Scientist: The binder covers a surface of helices, strands and loops on an ABC transporter protein from Lactobacillales.

The target sequence is: MILETRHLSKIYGNKRAVHDLNLQIEAGSFTAILGTNGAGKSTTIQMLTRLLQPTTGEILYNSNIKLGVVFQNSVLDDMLTVRENLDIRAGQYNMIDKGKVDSLIEQLGLKKFSTQLYGTLSGGQKRRVDIARALLNNPDVLFLDEPTTGLDIQTRKVIWDLIHHLQMKEKMTVILTTHYLDEADDADMIYI

The starting minibinder is: QSLKKLKVDEGDLIQFKVAIEKKERDIKEYPVDSEEERKEQEQELKEFKESYEKNKKEIEERR

Colleague: It meets that surface with an N-terminal loop and two helices. The structures and outcomes we discuss are computed predictions, plausible but unmeasured.

Scientist: With glutamine in place of binder Leu3, serine in place of Phe16 and glycine in place of Ala19, does it attach better?

Colleague: No, it is predicted to attach about as before, so the start remains our baseline. Loop position 3 grazes target Leu60 either way. The smaller first-helix residues lose packing against target Arg50, Leu51 and Phe71, perhaps offset by new hydrogen bonds from the second helix.

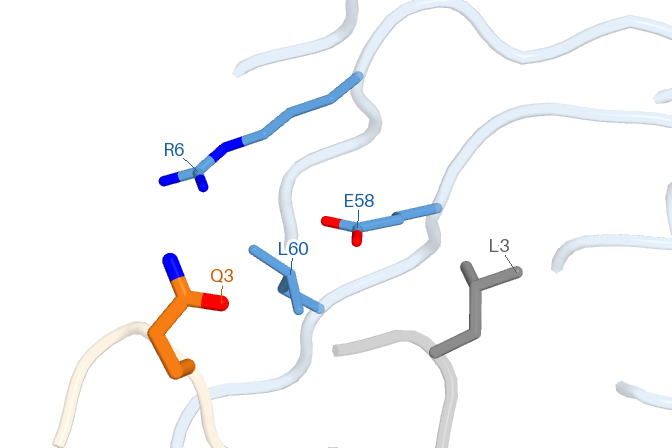
Glutamine (orange) in place of Leu3 (gray), with target Arg6, Glu58 and Leu60 (blue) and the old binder overlaid on the new pose. These views use one predicted model apiece and draw its polar contacts as dashes; the text counts only contacts that most of the models share.

Scientist: What does alanine in place of Val18 do to affinity?

Colleague: It raises predicted affinity greatly and becomes the baseline. This first-helix position keeps target Val75 but lets go of Phe71, while binder Lys7 and Asp12 gain bonds to target Arg50. The smaller side chain may let the helix settle differently.

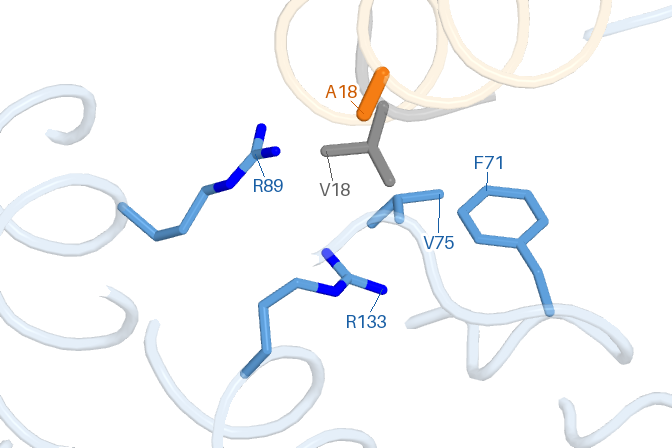
Alanine in place of Val18, with target Phe71, Val75, Arg89 and Arg133.

Scientist: Do glycine in place of Ile14, valine in place of Gln15 and tryptophan in place of Phe48 affect binding at all?

Colleague: Yes, they strengthen predicted binding, and all are kept. In the first helix, position 14 gives up packing against target Gln92 and Tyr93, and position 15 loses hydrogen bonds to the target's Leu67 and Val69 backbone. In the second, Trp48 still rests on target Gln46 and Leu51 and adds a hydrogen bond to Gln46, which phenylalanine's ring cannot offer. No mutation can be credited alone.

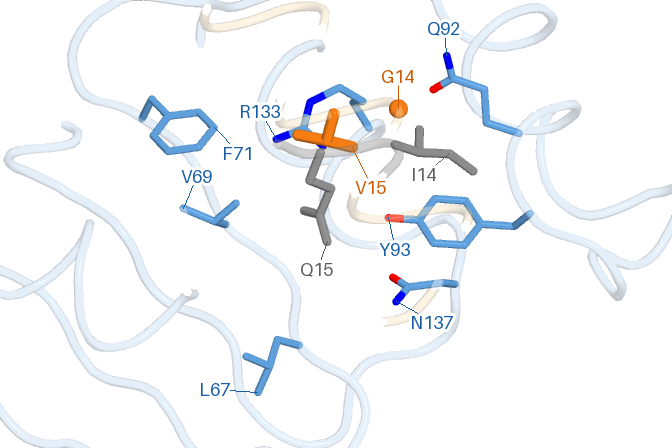
Valine in place of Gln15 and glycine in place of Ile14, with target Leu67, Val69, Phe71, Gln92 and Tyr93.

Scientist: What is your verdict on tryptophan in place of Ser51?

Colleague: Unfavourable; modelled binding goes down. This second-helix serine hydrogen-bonds to target Gln53 and the backbone of target Arg50 and Leu51. Tryptophan keeps only the Arg50 bond, and its packing against target Leu52 and Gln53 apparently cannot compensate.

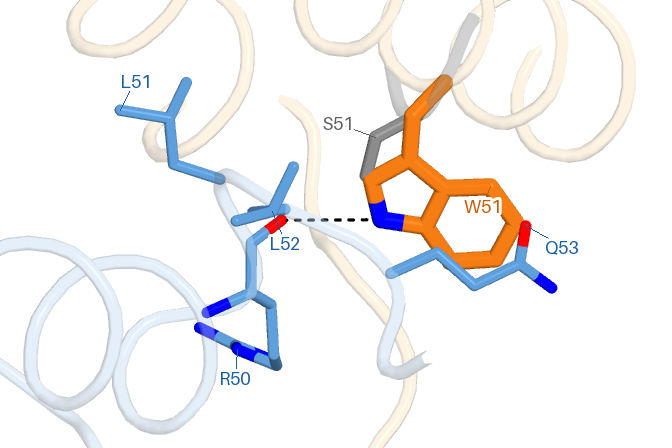
Tryptophan in place of Ser51, with target Arg50, Leu51, Leu52 and Gln53.

Scientist: With methionine in place of Phe16 and aspartate in place of Ser51, does the binder attach better?

Colleague: No, it is predicted to attach far less well. No reliable pose emerges, so contacts cannot explain it. Aspartate might sit badly near backbone oxygens, but either mutation could be responsible.

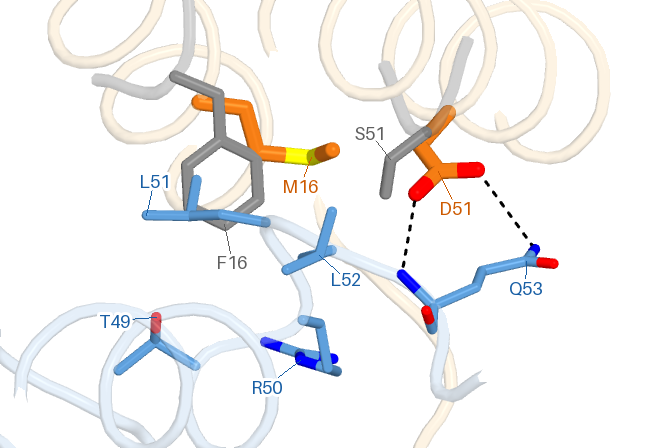
Aspartate in place of Ser51 and methionine in place of Phe16, with target Thr49 through Gln53.

Scientist: What does glutamate in place of Leu6 do to affinity?

Colleague: Nothing meaningful; computed affinity holds steady, and leucine stays. This loop position retains its backbone hydrogen bond to target Arg50 and its contact with Tyr61, while trading target Leu67 for Ser63, Asn64 and Ile65.

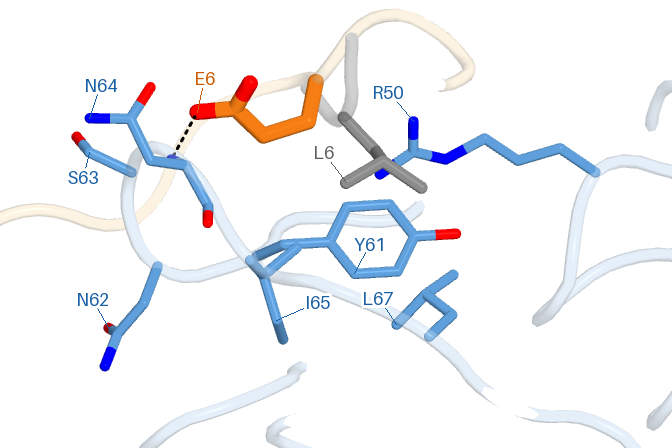
Glutamate in place of Leu6, with target Arg50, Tyr61, Ser63, Asn64, Ile65 and Leu67.

Scientist: Do isoleucine in place of Leu3 and leucine in place of Gly11 change binding at all?

Colleague: Yes, they weaken predicted binding. Position 3 loses target Glu4 and Asn62. In the first helix, Leu11 reaches target Arg50, while binder Asp9 leaves target Tyr93. Added bulk may shift this stretch, though the trial cannot separate the mutations.

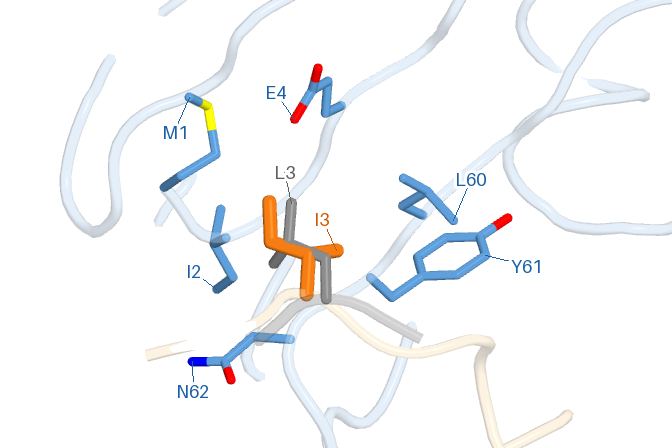
Isoleucine in place of Leu3, with target Met1, Glu4, Leu60, Tyr61 and Asn62.

Scientist: How would you judge methionine in place of Leu6?

Colleague: Neutral; expected binding is flat, and the baseline stands. Methionine adds packing against target Arg50 and Ile65. Like leucine and glutamate, it bonds to Arg50 through its backbone, which may explain the tolerance here.

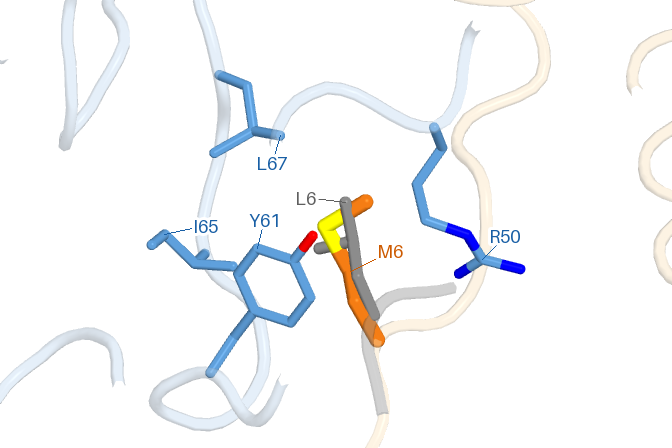
Methionine in place of Leu6, with target Arg50, Tyr61, Ile65 and Leu67.

Scientist: Is attachment better with leucine in place of Ser2, serine in place of Gly14 and tyrosine in place of Glu47?

Colleague: No, it is predicted to be worse. Loop position 2 stays peripheral, and Ser14 gains hydrogen bonds to target Arg89 and Gln92. Second-helix Tyr47 lies against target Tyr12 and Leu52 but forfeits the salt bridge to target Lys10, a plausible cost.

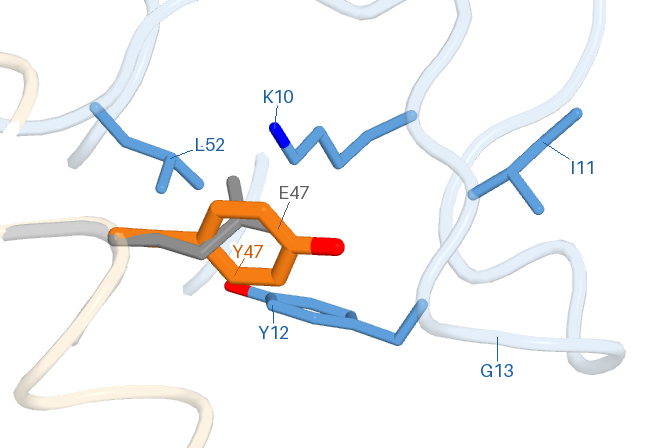
Tyrosine in place of Glu47, with target Lys10, Tyr12 and Leu52.

Scientist: What do proline in place of Asp12 and serine in place of Gly14 do to affinity?

Colleague: They lower predicted affinity sharply. Ser14 again bonds to target Gln92, but position 12 loses its hydrogen bond to target Tyr93, and binder Phe16 slips off target Arg50. Proline, lacking a backbone hydrogen donor, may also disturb the first helix.

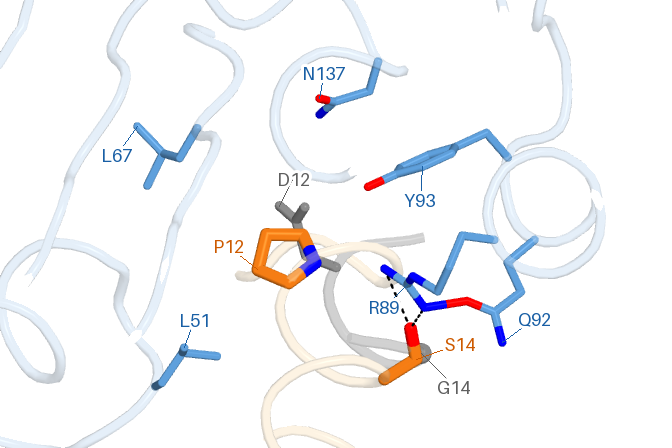
Proline in place of Asp12 and serine in place of Gly14, with target Leu51, Leu67, Gln92 and Tyr93.

Scientist: Does aspartate in place of Ala19 do anything to binding?

Colleague: Yes, it greatly weakens modelled binding. Alanine brushes target Phe71 and Val75, whereas aspartate finds no lasting partner, and binder Asp12, Ser51 and Asn55 lose hydrogen bonds. A charge probably suits that hydrophobic patch poorly.

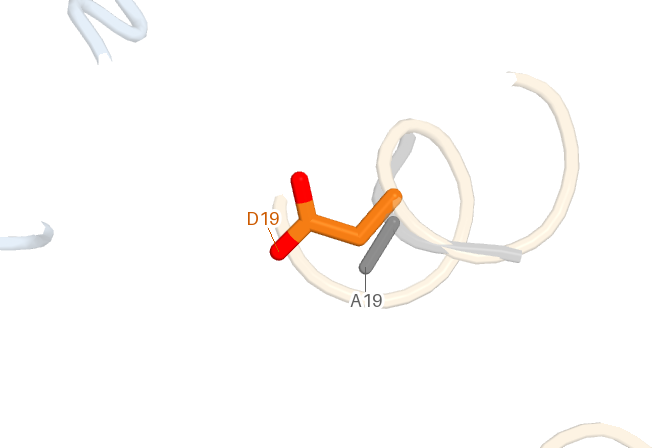
Aspartate in place of Ala19, with the old binder overlaid on the new pose and no target residue near enough to draw.

Scientist: What verdict would you give leucine in place of Gly14 with lysine in place of Glu47?

Colleague: Unfavourable; predicted binding falls. Leu14 meets target Gln92, but Lys47 loses the salt bridge to target Lys10 and may repel it. That echoes the tyrosine trial, although both also change position 14.

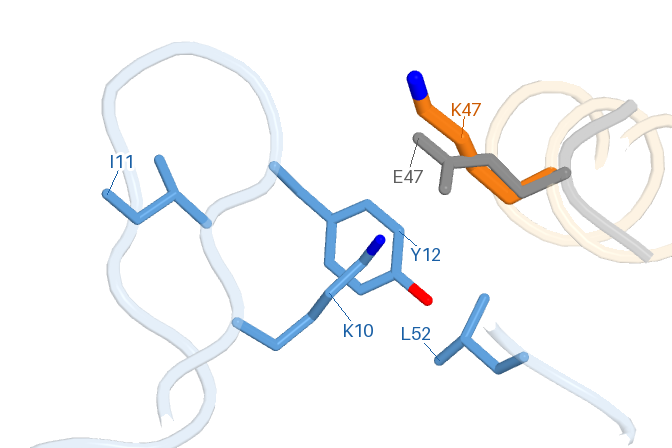
Lysine in place of Glu47, with target Lys10, Tyr12 and Leu52.

Scientist: With phenylalanine in place of Leu3 and isoleucine in place of Gly11, does the binder hold on better?

Colleague: No, it is expected to hold less well. Phe3 loses leucine's contacts around target Leu60 and Tyr61. Ile11 reaches target Arg50 while binder Asp9 leaves target Tyr93, as with Leu11. Either mutation could be the cause.

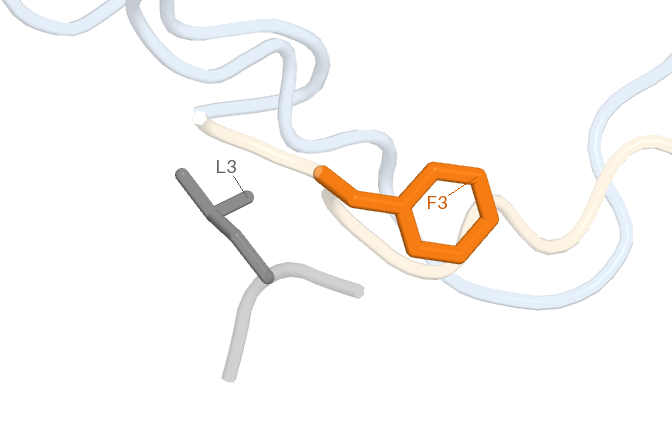
Phenylalanine in place of Leu3, with the old binder overlaid on the new pose and no target residue near enough to draw.

Scientist: What happens to affinity with methionine in place of Gly11 and tyrosine in place of Ser51?

Colleague: Computed affinity drops steeply, with no dependable pose to interpret. Crowding is a reasonable guess, since the earlier trials that enlarge either position also fare worse.

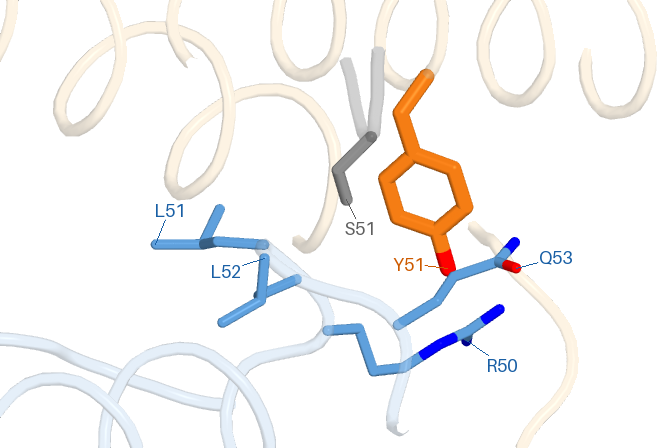
Tyrosine in place of Ser51, with target Arg50, Leu51, Leu52 and Gln53.

Scientist: Do isoleucine in place of Phe16 and glycine in place of Ala19 make any difference?

Colleague: Yes, predicted binding is much weaker. Ile16 keeps target Leu51 but loses Arg50, Gly19 only skims target Val75, and binder Asp9 and Asp12 both leave target Tyr93. Yet Ser16 with Gly19 is tolerated in the first trial, so the cost may depend on isoleucine's branched shape or on the changed baseline.

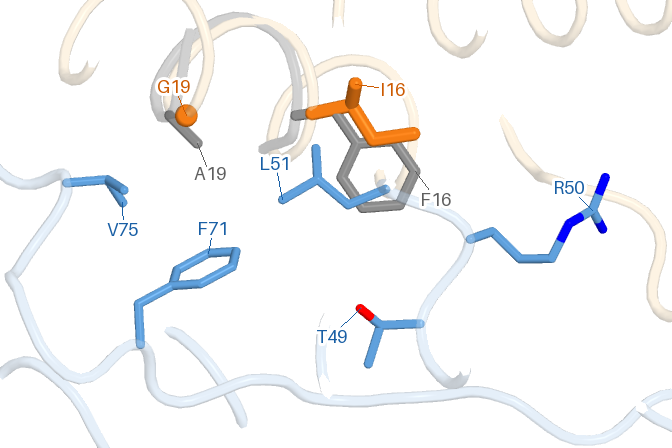
Isoleucine in place of Phe16 and glycine in place of Ala19, with target Arg50, Leu51, Phe71 and Val75.

Scientist: What is the verdict on proline in place of Lys5 and isoleucine in place of Lys54?

Colleague: Favourable; modelled binding goes up, and both join the baseline. Pro5 settles against target Leu60, which lysine only grazes, and may stiffen the loop. Second-helix Ile54 contacts target Gln53, as lysine does. Their separate contributions are unknown.

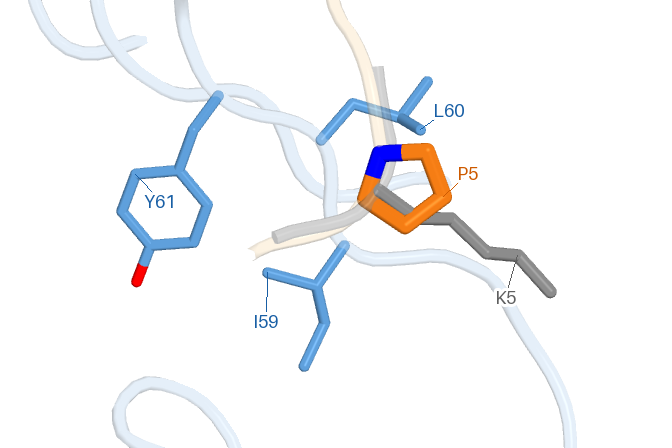
Proline in place of Lys5, with target Ile59, Leu60 and Tyr61.

Scientist: Does the binder attach better with glutamate in place of Lys22?

Colleague: No, predicted attachment is about as before, so lysine stays. Either residue at this first-helix position scarcely reaches target Ser74, which may be why reversing the charge matters little.

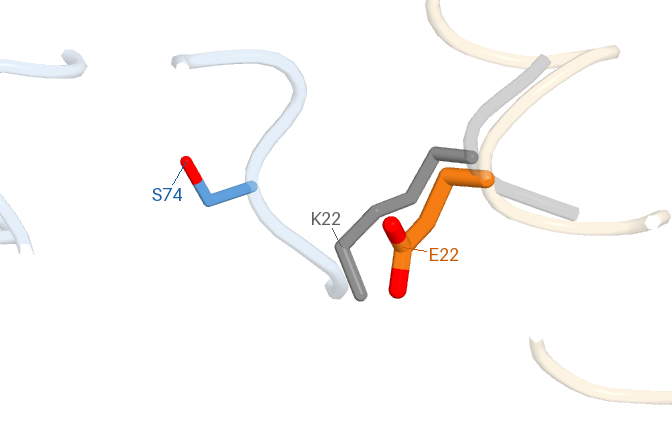
Glutamate in place of Lys22, with target Ser74.

Scientist: Which design is best overall?

Colleague: The one carrying Pro5, Gly14, Val15, Ala18, Trp48 and Ile54. It is predicted to bind far better than the start, with a confidently modelled interface.

Its sequence is: QSLKPLKVDEGDLGVFKAAIEKKERDIKEYPVDSEEERKEQEQELKEWKESYEINKKEIEERR

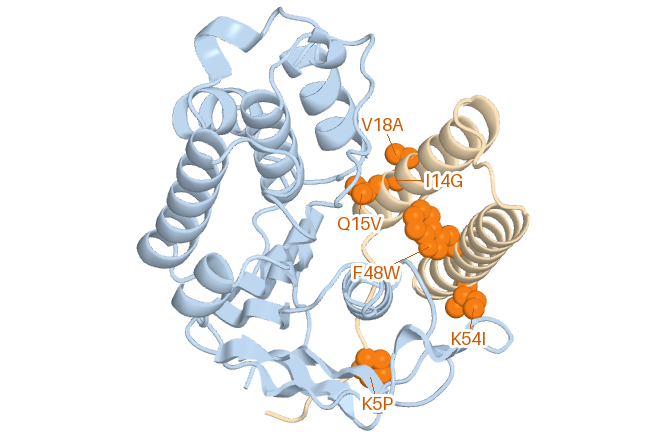
The final complex, with the target pale blue, the binder pale orange and side chains that differ from the start as orange spheres.

Scientist: What does this target want from a binder?

Colleague: The predictions favor surrounding the target's Arg50 to Gln53 stretch. Binder Phe16 and Trp48 supply aromatic packing on target Leu51, small polar Ser51 supplies hydrogen bonds, and Asn55 and acidic Glu58 engage target Arg50. Nearby, they favor an acid at binder position 47 for target Lys10, and Asp9 and Asp12 against target Tyr93.

In the binder's loop, they favor Leu3 and Pro5 along target Leu60, while position 6 accepts several side chains that preserve its backbone bond. The first helix does best with small residues at 11, 14, 18 and 19, though only Ala18 is isolated as a gain. The predictions argue against bulk at 51 and aspartate at 19 and, less certainly because those mutations come in combinations, against bulk at 11, proline at 12 and losing the acid at 47.